# Substitutions in a minibinder against a DinB-like protein

The target is a DinB-like domain-containing protein from Chloroflexota.

Target sequence: MSRQEIVDTLRALPGEIEALVRDLDEEALRRRPAPDQWSIKEVCAHLRDSLEIDGERIRRMLEEDEPSISSYDQEALAREGNYQSVSMPLVLTALRAFSGGNAYVLEGLSEEQWQRGGRHEERGPISVGGYAEQQAEHVRAHLEQIRGLRPAPGR

Starting minibinder sequence: KLSKKMREFLKVQRLFFQFVRKFNRLHRRSKGDNDDDDDDDEFFVDFMESLWKFIMKFLNTKR

Here is the predicted structure of the unmutated complex.
């Protein structure tokens, strides 16, 4: 994935989420397809928190020399964040800030900054560019997940 | 090496993200009033969007 494709994916995300959820009521937003699977609302809240973490990690790779990047527990964040109770307008506002801000940073980097590295506890060496690509892939995967969670058209 | 403009942007971005996170926590904790929360959410959303737009506009006009 090119830098521009990554940037475009992050910039488009808030508008794509808004389009997917604007016609949904609270019941549709909170519906879990199975007890151990996230609802649309939970996926959106997860994306918000993921993008904040992604921005912080990229910032560290740009400001620190080979920072150590810890794993985080997505299920613990979801439990502590009460993802089924979030306000969708506030989630969308946060997505605009985090995703738009991350895109702005990435677009403005030099090639040398794009290549700056860090060490992920589980994945090993990673660059800003490699992490940014992973961020965009994660965003696209969750957009598809949300599309699949939408209610079927009437009949 | 980061440019001066990029270092300033990253500082402002970090403070804004901390601010958004704190407001999201306080909103969840205070939710429980029987009043319609849509008006409160709309006001807060408009404020946060305006603040972010101002920050980005200000940073883009700095040299």
């Amino acid at each position: 994935m090119s830098r521009q494709e990554i940037v475009d994916t992050l910039r488009a995300l808030p508008g794509e989420i808004e389009a997917l959820v604007r016609d949904l009521d609270e019941e549709a937003l909170r519906r879990r397809p199975a007890p151990d699977q996230w609802s649309i609302k939970e996926v959106c809240a997860h994306l918000r928190d993921s993008l904040e973490i992604d921005g912080e990690r990229i910032r560290r790779m740009l400001e620190e020399d080979e920072p150590s990047i810890s794993s985080y527990d997505q299920e613990a964040l979801a439990r502590e964040g009460n993802y089924q109770s979030v306000s969708m307008p506030l989630v969308l506002t946060a997505l605009r800030a985090f995703s738009g801000g991350n895109a702005y940073v990435l677009e403005g980097l030099s090639e040398e900054q794009w290549q700056r590295g860090g060490r992920h506890e589980e994945r090993g060496p990673i660059s800003v560019g490699g992490y940014a690509e992973q961020q965009a892939e994660h965003v696209r995967a969750h957009l598809e997940q949300i599309r699949g969670l939408r209610p079927a058209p009437g009949r | 090496k980061l440019s001066k403009k990029m270092r300033e942007f990253l500082k402002v971005q970090r403070l804004f993200f901390q601010f958004v996170r704190k407001f999201n926590r306080l909103h969840r904790r205070s939710k429980g009033d029987n009043d319609d929360d849509d008006d409160d959410d709309e006001f807060f959303v408009d404020f946060m969007e305006s603040l972010w737009k101002f920050i980005m506009k200000f940073l883009n006009t700095k040299r």

Every structure and outcome here comes from computational prediction of the binding interface, and none has been measured.

## 1. M6P, R21H, R28W and W52F

The binder's M6, R21 and R28 lie in helix 1 and W52 in helix 2, with unknown contacts because the starting design has no reliable placement on the target. Which way do M6P, R21H, R28W and W52F together shift affinity?

Downward, the prediction says, and the starting design remains the parent sequence. The variant cannot be placed reliably either. Proline may disturb helix 1, but no substitution can be singled out.

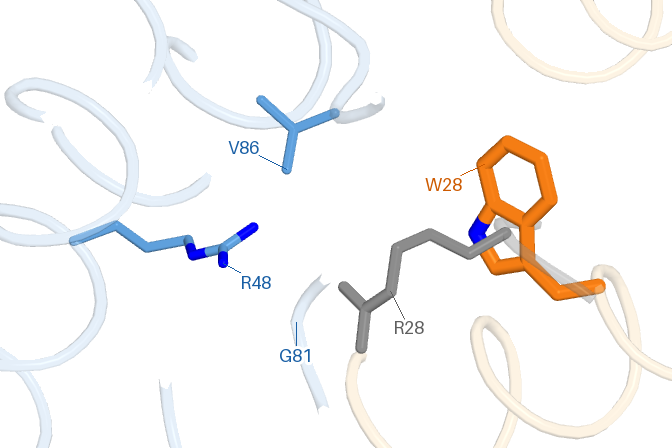
R28W near the target's R48, G81 and V86, with the old side chain in gray, the new one in orange and target residues in blue. Only one of the repeated predictions is pictured each time, with dashes for its possible hydrogen bonds; some don't hold up in repeat predictions, and the text doesn't count them.

## 2. N24L

The binder's N24 is a polar helix 1 residue with no established partner. How does N24L bind compared with the parent sequence?

It is predicted to bind about as well, and is not kept. The placement stays uncertain, so a hydrophobic side chain here seems insufficient to settle it.

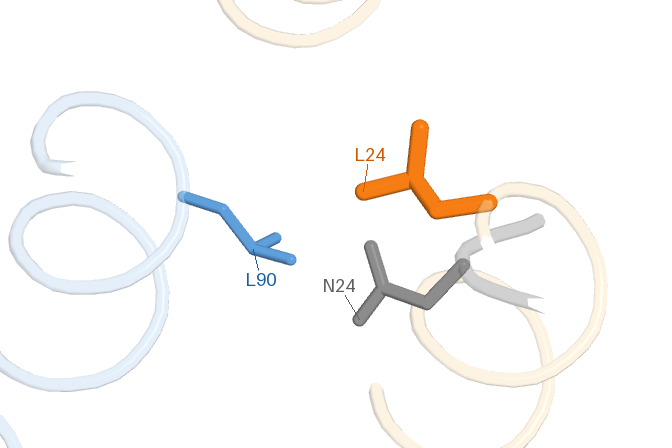
N24L near the target's L90, with the old binder laid onto the new pose.

## 3. D41S

The binder's D41 ends an acidic stretch, near the start of helix 2, and its contacts are unresolved. Does D41S outperform the parent sequence?

No, predicted binding is on par, and D41 stays. The new serine does hydrogen-bond to S87 in a target loop, but that link apparently adds little overall.

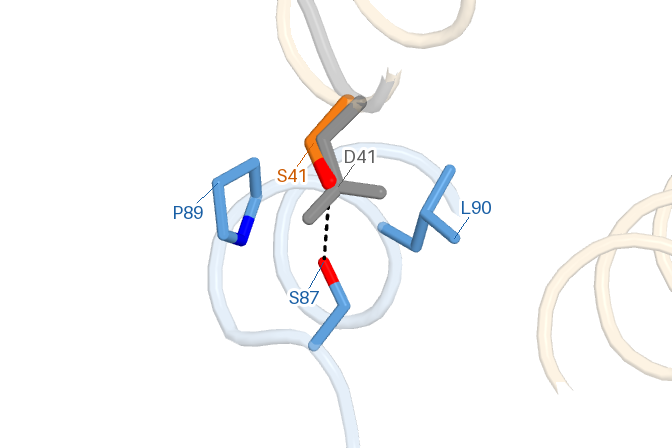
D41S with the target's S87, P89 and L90.

## 4. F44K

The binder's F44, in helix 2, also has no dependable contacts. In which direction does F44K move affinity?

In neither: predicted affinity is essentially unchanged, and the parent sequence stands. Trading an aromatic ring for a positive charge leaves the placement unresolved, so the result says little about this position.

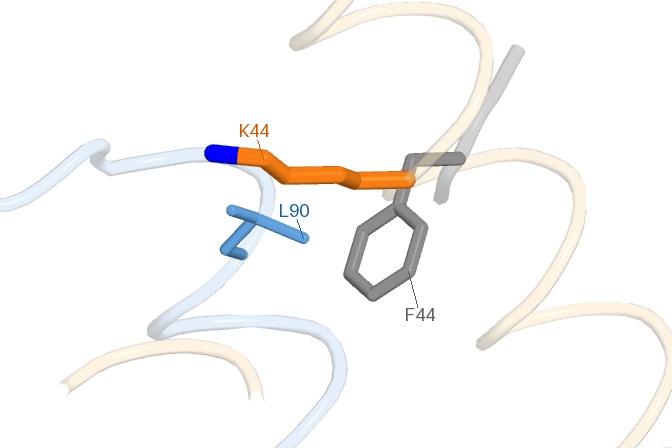
F44K near the target's L90.

## 5. F17V

The binder's F17 sits midway along helix 1, its partners still uncertain. How does F17V compare with the parent sequence?

Its modelled binding is much the same, and it is set aside. The smaller, branched valine yields no trustworthy placement, leaving no contacts to interpret.

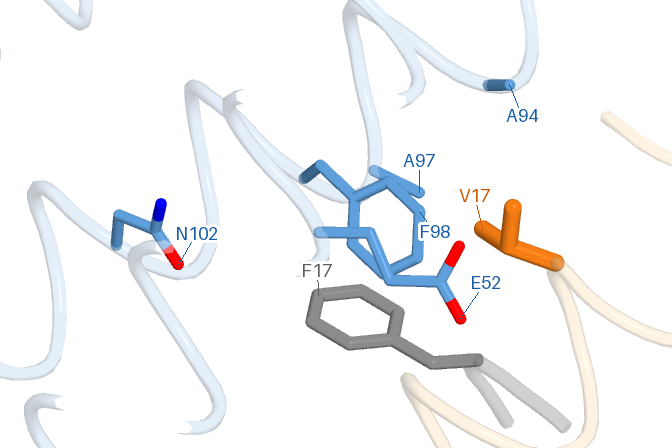
F17V near the target's E52, A94, A97, F98 and N102.

## 6. R28L

The binder's R28 is a long, positively charged residue late in helix 1, with no defined contacts. Is R28L a better binder than the parent sequence?

Yes, it is predicted to bind better, and it becomes the new parent sequence. The binder now has a credible placement, with L28 resting against the target's S85. Leucine may fit this surface more easily, and losing the charge could ease repulsion from the target's nearby R48.

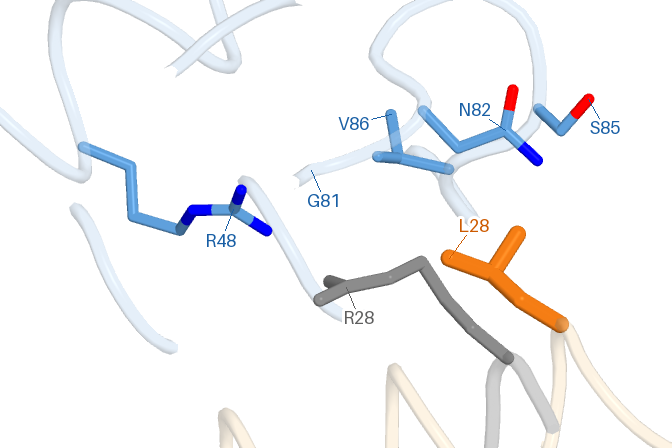
R28L with the target's R48, G81, N82, S85 and V86.

## 7. Q13N, F17Y, N24Y and W52L

The binder's Q13 hydrogen-bonds to the target's N102, and its F17 lies against the target's E52 and F98. Its N24 grazes the target's R48, V86 and L90, while its W52 rests on the target's A97. Where do Q13N, F17Y, N24Y and W52L together send affinity?

Predicted affinity drops, and the set is discarded. The reliable placement is lost. Shortening side chains at binder positions 13 and 52 while enlarging those at 17 and 24 may spoil the fit, though their effects cannot be separated.

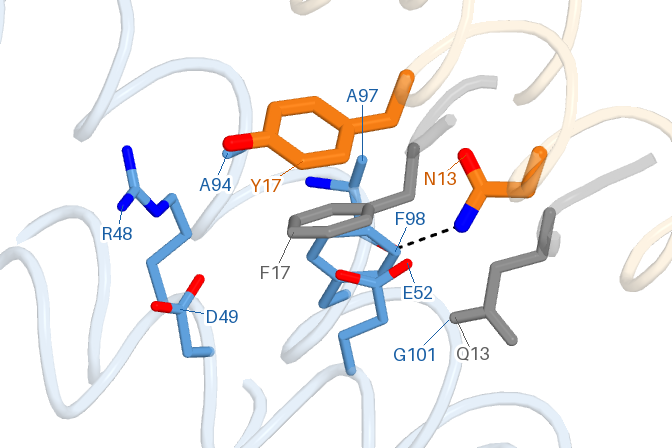
F17Y and Q13N near the target's R48, D49, E52, A94, A97, F98 and G101.

## 8. L10Y

The binder's L10, in helix 1, contacts the target's R59 and V105. How tightly does L10Y bind relative to the parent sequence?

About equally, by prediction, so L10 stays. Tyrosine keeps the same partners, suggesting room for a ring. The binder's Q13 shifts its hydrogen bond from the target's N102 to the A97 backbone, and the binder's M6 and F16 reach the target's L109 and T93 respectively, without net benefit.

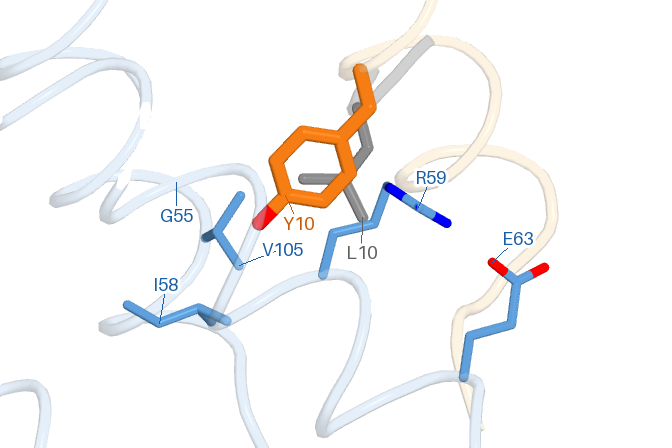
L10Y with the target's G55, I58, R59, E63 and V105.

## 9. W52D

The binder's W52 lays its large ring against A97 in a target helix. Does W52D improve on the parent sequence?

No, it is predicted to bind more weakly, and W52 is retained. The variant has no dependable placement. A short, charged aspartate probably cannot replace tryptophan's broad cover of this largely nonpolar spot.

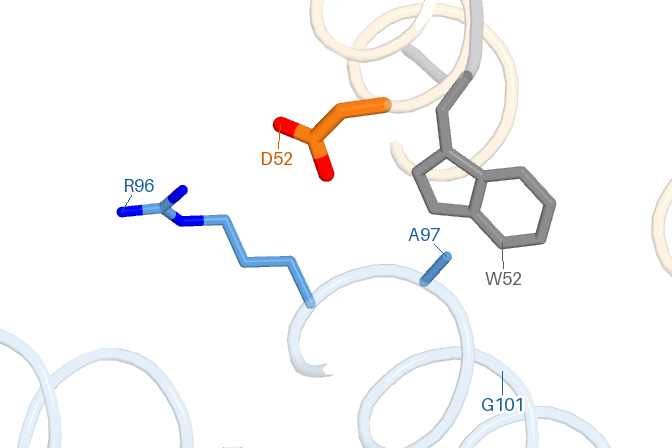
W52D near the target's R96, A97 and G101, with the variant laid onto the earlier design's pose.

## 10. F17Y

The binder's F17 contacts the target's E52 and F98. Which way does F17Y alone shift affinity?

Neither way appreciably, in the prediction, and it is not adopted. Tyrosine keeps those partners and also reaches the target's A94. The added hydroxyl appears tolerated, so F17Y by itself does not account for the decline in design 7.

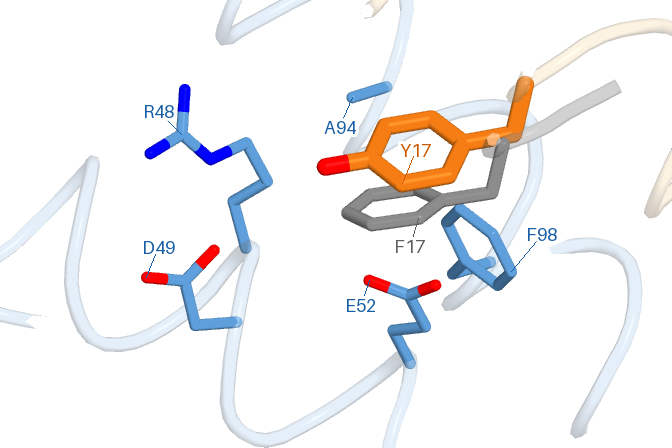
F17Y with the target's R48, D49, E52, A94 and F98.

## 11. F16L

The binder's F16, in helix 1, presses against the target's A97. How does F16L bind compared with the parent sequence?

It is predicted to bind far more tightly, and joins R28L in the parent sequence. Yet leucine only brushes the target's A97 and F98. The binder's F17 gains the target's G55, its L28 moves from the target's S85 to G81 and N82, and its L2 leaves the target's E63. Removing bulk may let helix 1 settle better, although the contacts alone do not explain so large a gain.

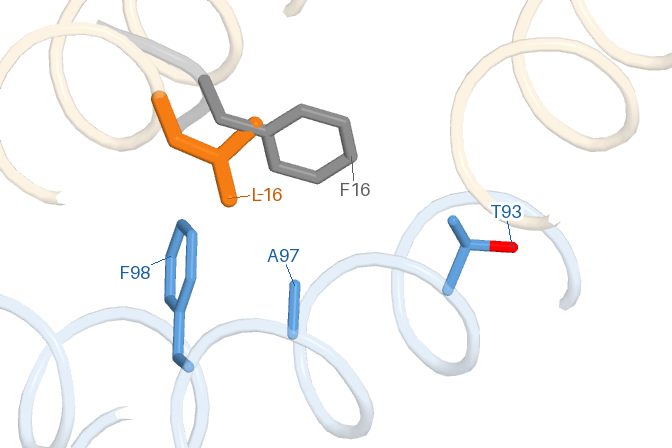
F16L with the target's T93, A97 and F98.

## 12. F17A

The binder's F17 now touches the target's E52, G55 and F98. Does F17A outperform the parent sequence?

Yes, predicted binding improves, and F17A is carried forward. Alanine still meets the target's E52 and F98. The binder's N24 gains a hydrogen bond to the target's R48, its V20 reaches the target's A94, and its L2 returns to the target's E63. The salt bridge from binder R14 to target E56 is lost, as is binder L28's contact with target G81.

A small, helix-favoring residue may allow closer seating. Valine brings no gain in design 5, but it is branched and is tried in a parent sequence with no settled placement.

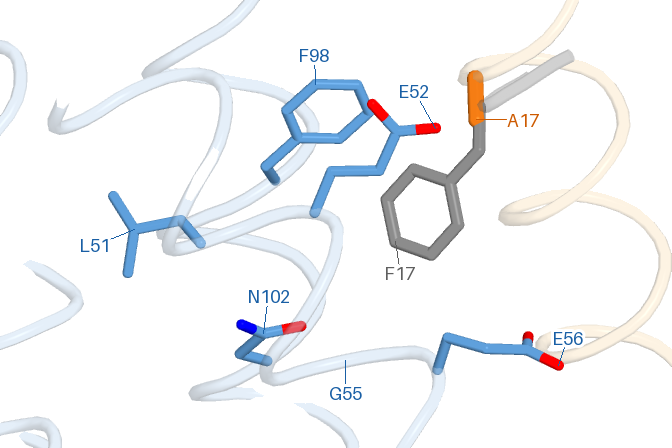
F17A with the target's L51, E52, G55, E56, F98 and N102.

## 13. V20W, L28T, V45Q and W52I

In binder helix 1, V20 contacts the target's A94 and F98, and L28 its N82 and S85. In binder helix 2, V45 contacts the target's P89 and L90, and W52 its R96, A97 and G100. What do V20W, L28T, V45Q and W52I together do to affinity?

Predicted affinity falls steeply, and none is kept. The binder's W20 adds the target's L90 and its Q45 keeps valine's partners, but its T28 makes only glancing contact and its I52 retains just the target's A97. The binder's N24 and H27 lose their hydrogen bonds to the target's R48 and S85 backbone. Crowding at binder position 20 and thinner packing at 28 and 52 are plausible causes, none isolated here.

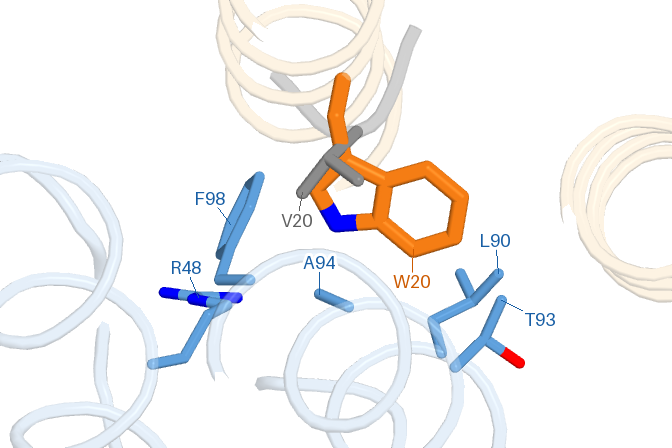
V20W with the target's R48, L90, T93, A94 and F98.

## 14. E49P

The binder's E49, in helix 2, lies against and hydrogen-bonds to the target's T93, and forms a salt bridge with its R96. How does E49P bind relative to the parent sequence?

Far more weakly, according to the prediction, so E49 stays. Proline makes no lasting target contact. The binder's V45 loses the target's L90 and its W52 loses the target's G100, although its L16 gains the target's A97. Proline removes the carboxylate and probably distorts the helix, and either effect could matter.

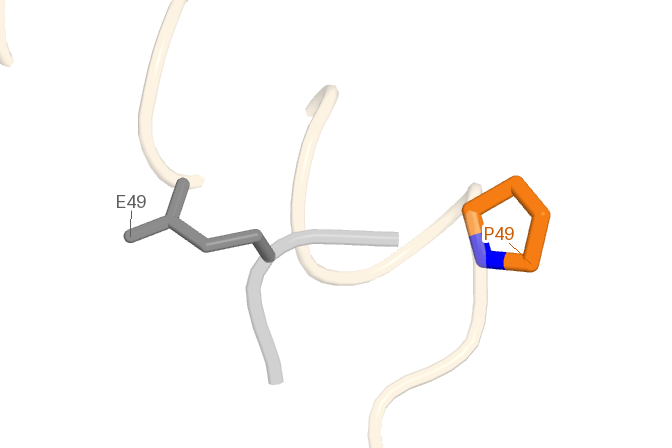
E49P with the old binder laid onto the new pose, where no target residue is close enough to be drawn.

## 15. V45A

The binder's V45 sits against the target's P89 and L90. Is V45A stronger than the parent sequence?

No, its predicted binding is much weaker, and V45 is retained. Alanine keeps the target's P89 and makes a backbone hydrogen bond to its T93, while binder D41 gains target S87. However, the binder's A45 and F44 are both out of contact with the target's L90, and its E49 loses the target's T93. Valine's bulk probably fills this hydrophobic spot and holds its neighbors in position.

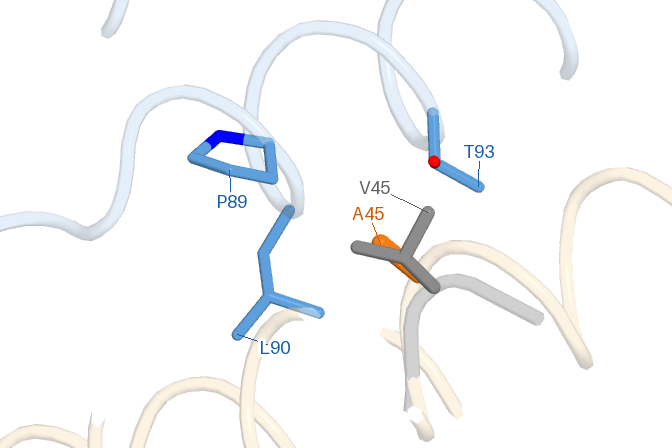
V45A with the target's P89, L90 and T93.

## 16. Q13I, D41E, M48I and L59F

The binder's Q13 rests on the target's G101. In binder helix 2, D41 skims the target's S87 and L90, M48 contacts its T93, and L59 contacts its Y104. Which way do Q13I, D41E, M48I and L59F together move affinity?

Upward, by prediction, and all are carried forward. The binder's E41 hydrogen-bonds to the target's S87 and lies against S87 and P89. Its I48 and F59 keep their predecessors' partners, while its I13 grazes the target's A97 and its L16 rests there. The binder's F23 and F44 lose the target's L90, and its H27 loses a hydrogen bond to the target's S87 backbone. Glutamate's longer reach or aromatic packing against the target's Y104 could help, but the gain belongs to the set.

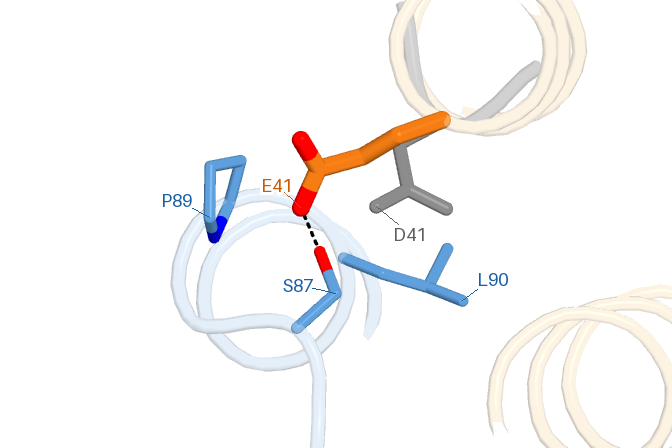
D41E with the target's S87, P89 and L90.

## What does this target want from a binder?

Design 16 is the best overall, combining Q13I, F16L, F17A, R28L, D41E, M48I and L59F. It is predicted to bind far better than the starting design, with a confidently modelled interface.

Final sequence: KLSKKMREFLKVIRLLAQFVRKFNRLHLRSKGDNDDDDDDEEFFVDFIESLWKFIMKFFNTKR

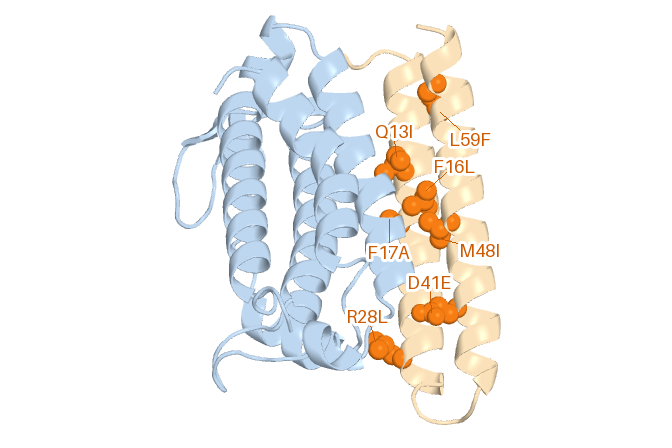
The whole final complex, with the target in pale blue, the binder in pale orange and side chains that differ from the start as orange spheres.

On binder helix 1, the predictions favor modest nonpolar side chains facing the target's A94, A97 and F98: leucine at 16 and alanine at 17, alongside the original V20. They also favor leucine over arginine at 28, against the target's N82 and S85. The binder's M6 and F9 cover the target's Y104 and V105, and position 10 accepts leucine or tyrosine. Polar links run from binder R21 to target E52, binder N24 to target R48, and binder H27 to the target's S85 backbone.

On binder helix 2, they favor valine at 45 against the target's P89 and L90, glutamate at 49 for its T93 and R96, and tryptophan at 52 across its R96, A97, G100 and G101. The binder's I13, E41, I48 and F59 are supported only as a group.

The predictions argue against phenylalanine at binder positions 16 and 17, alanine at 45, proline at 49 and aspartate at 52. Every design that replaces the binder's W52 fares worse, though only W52D tests that position alone.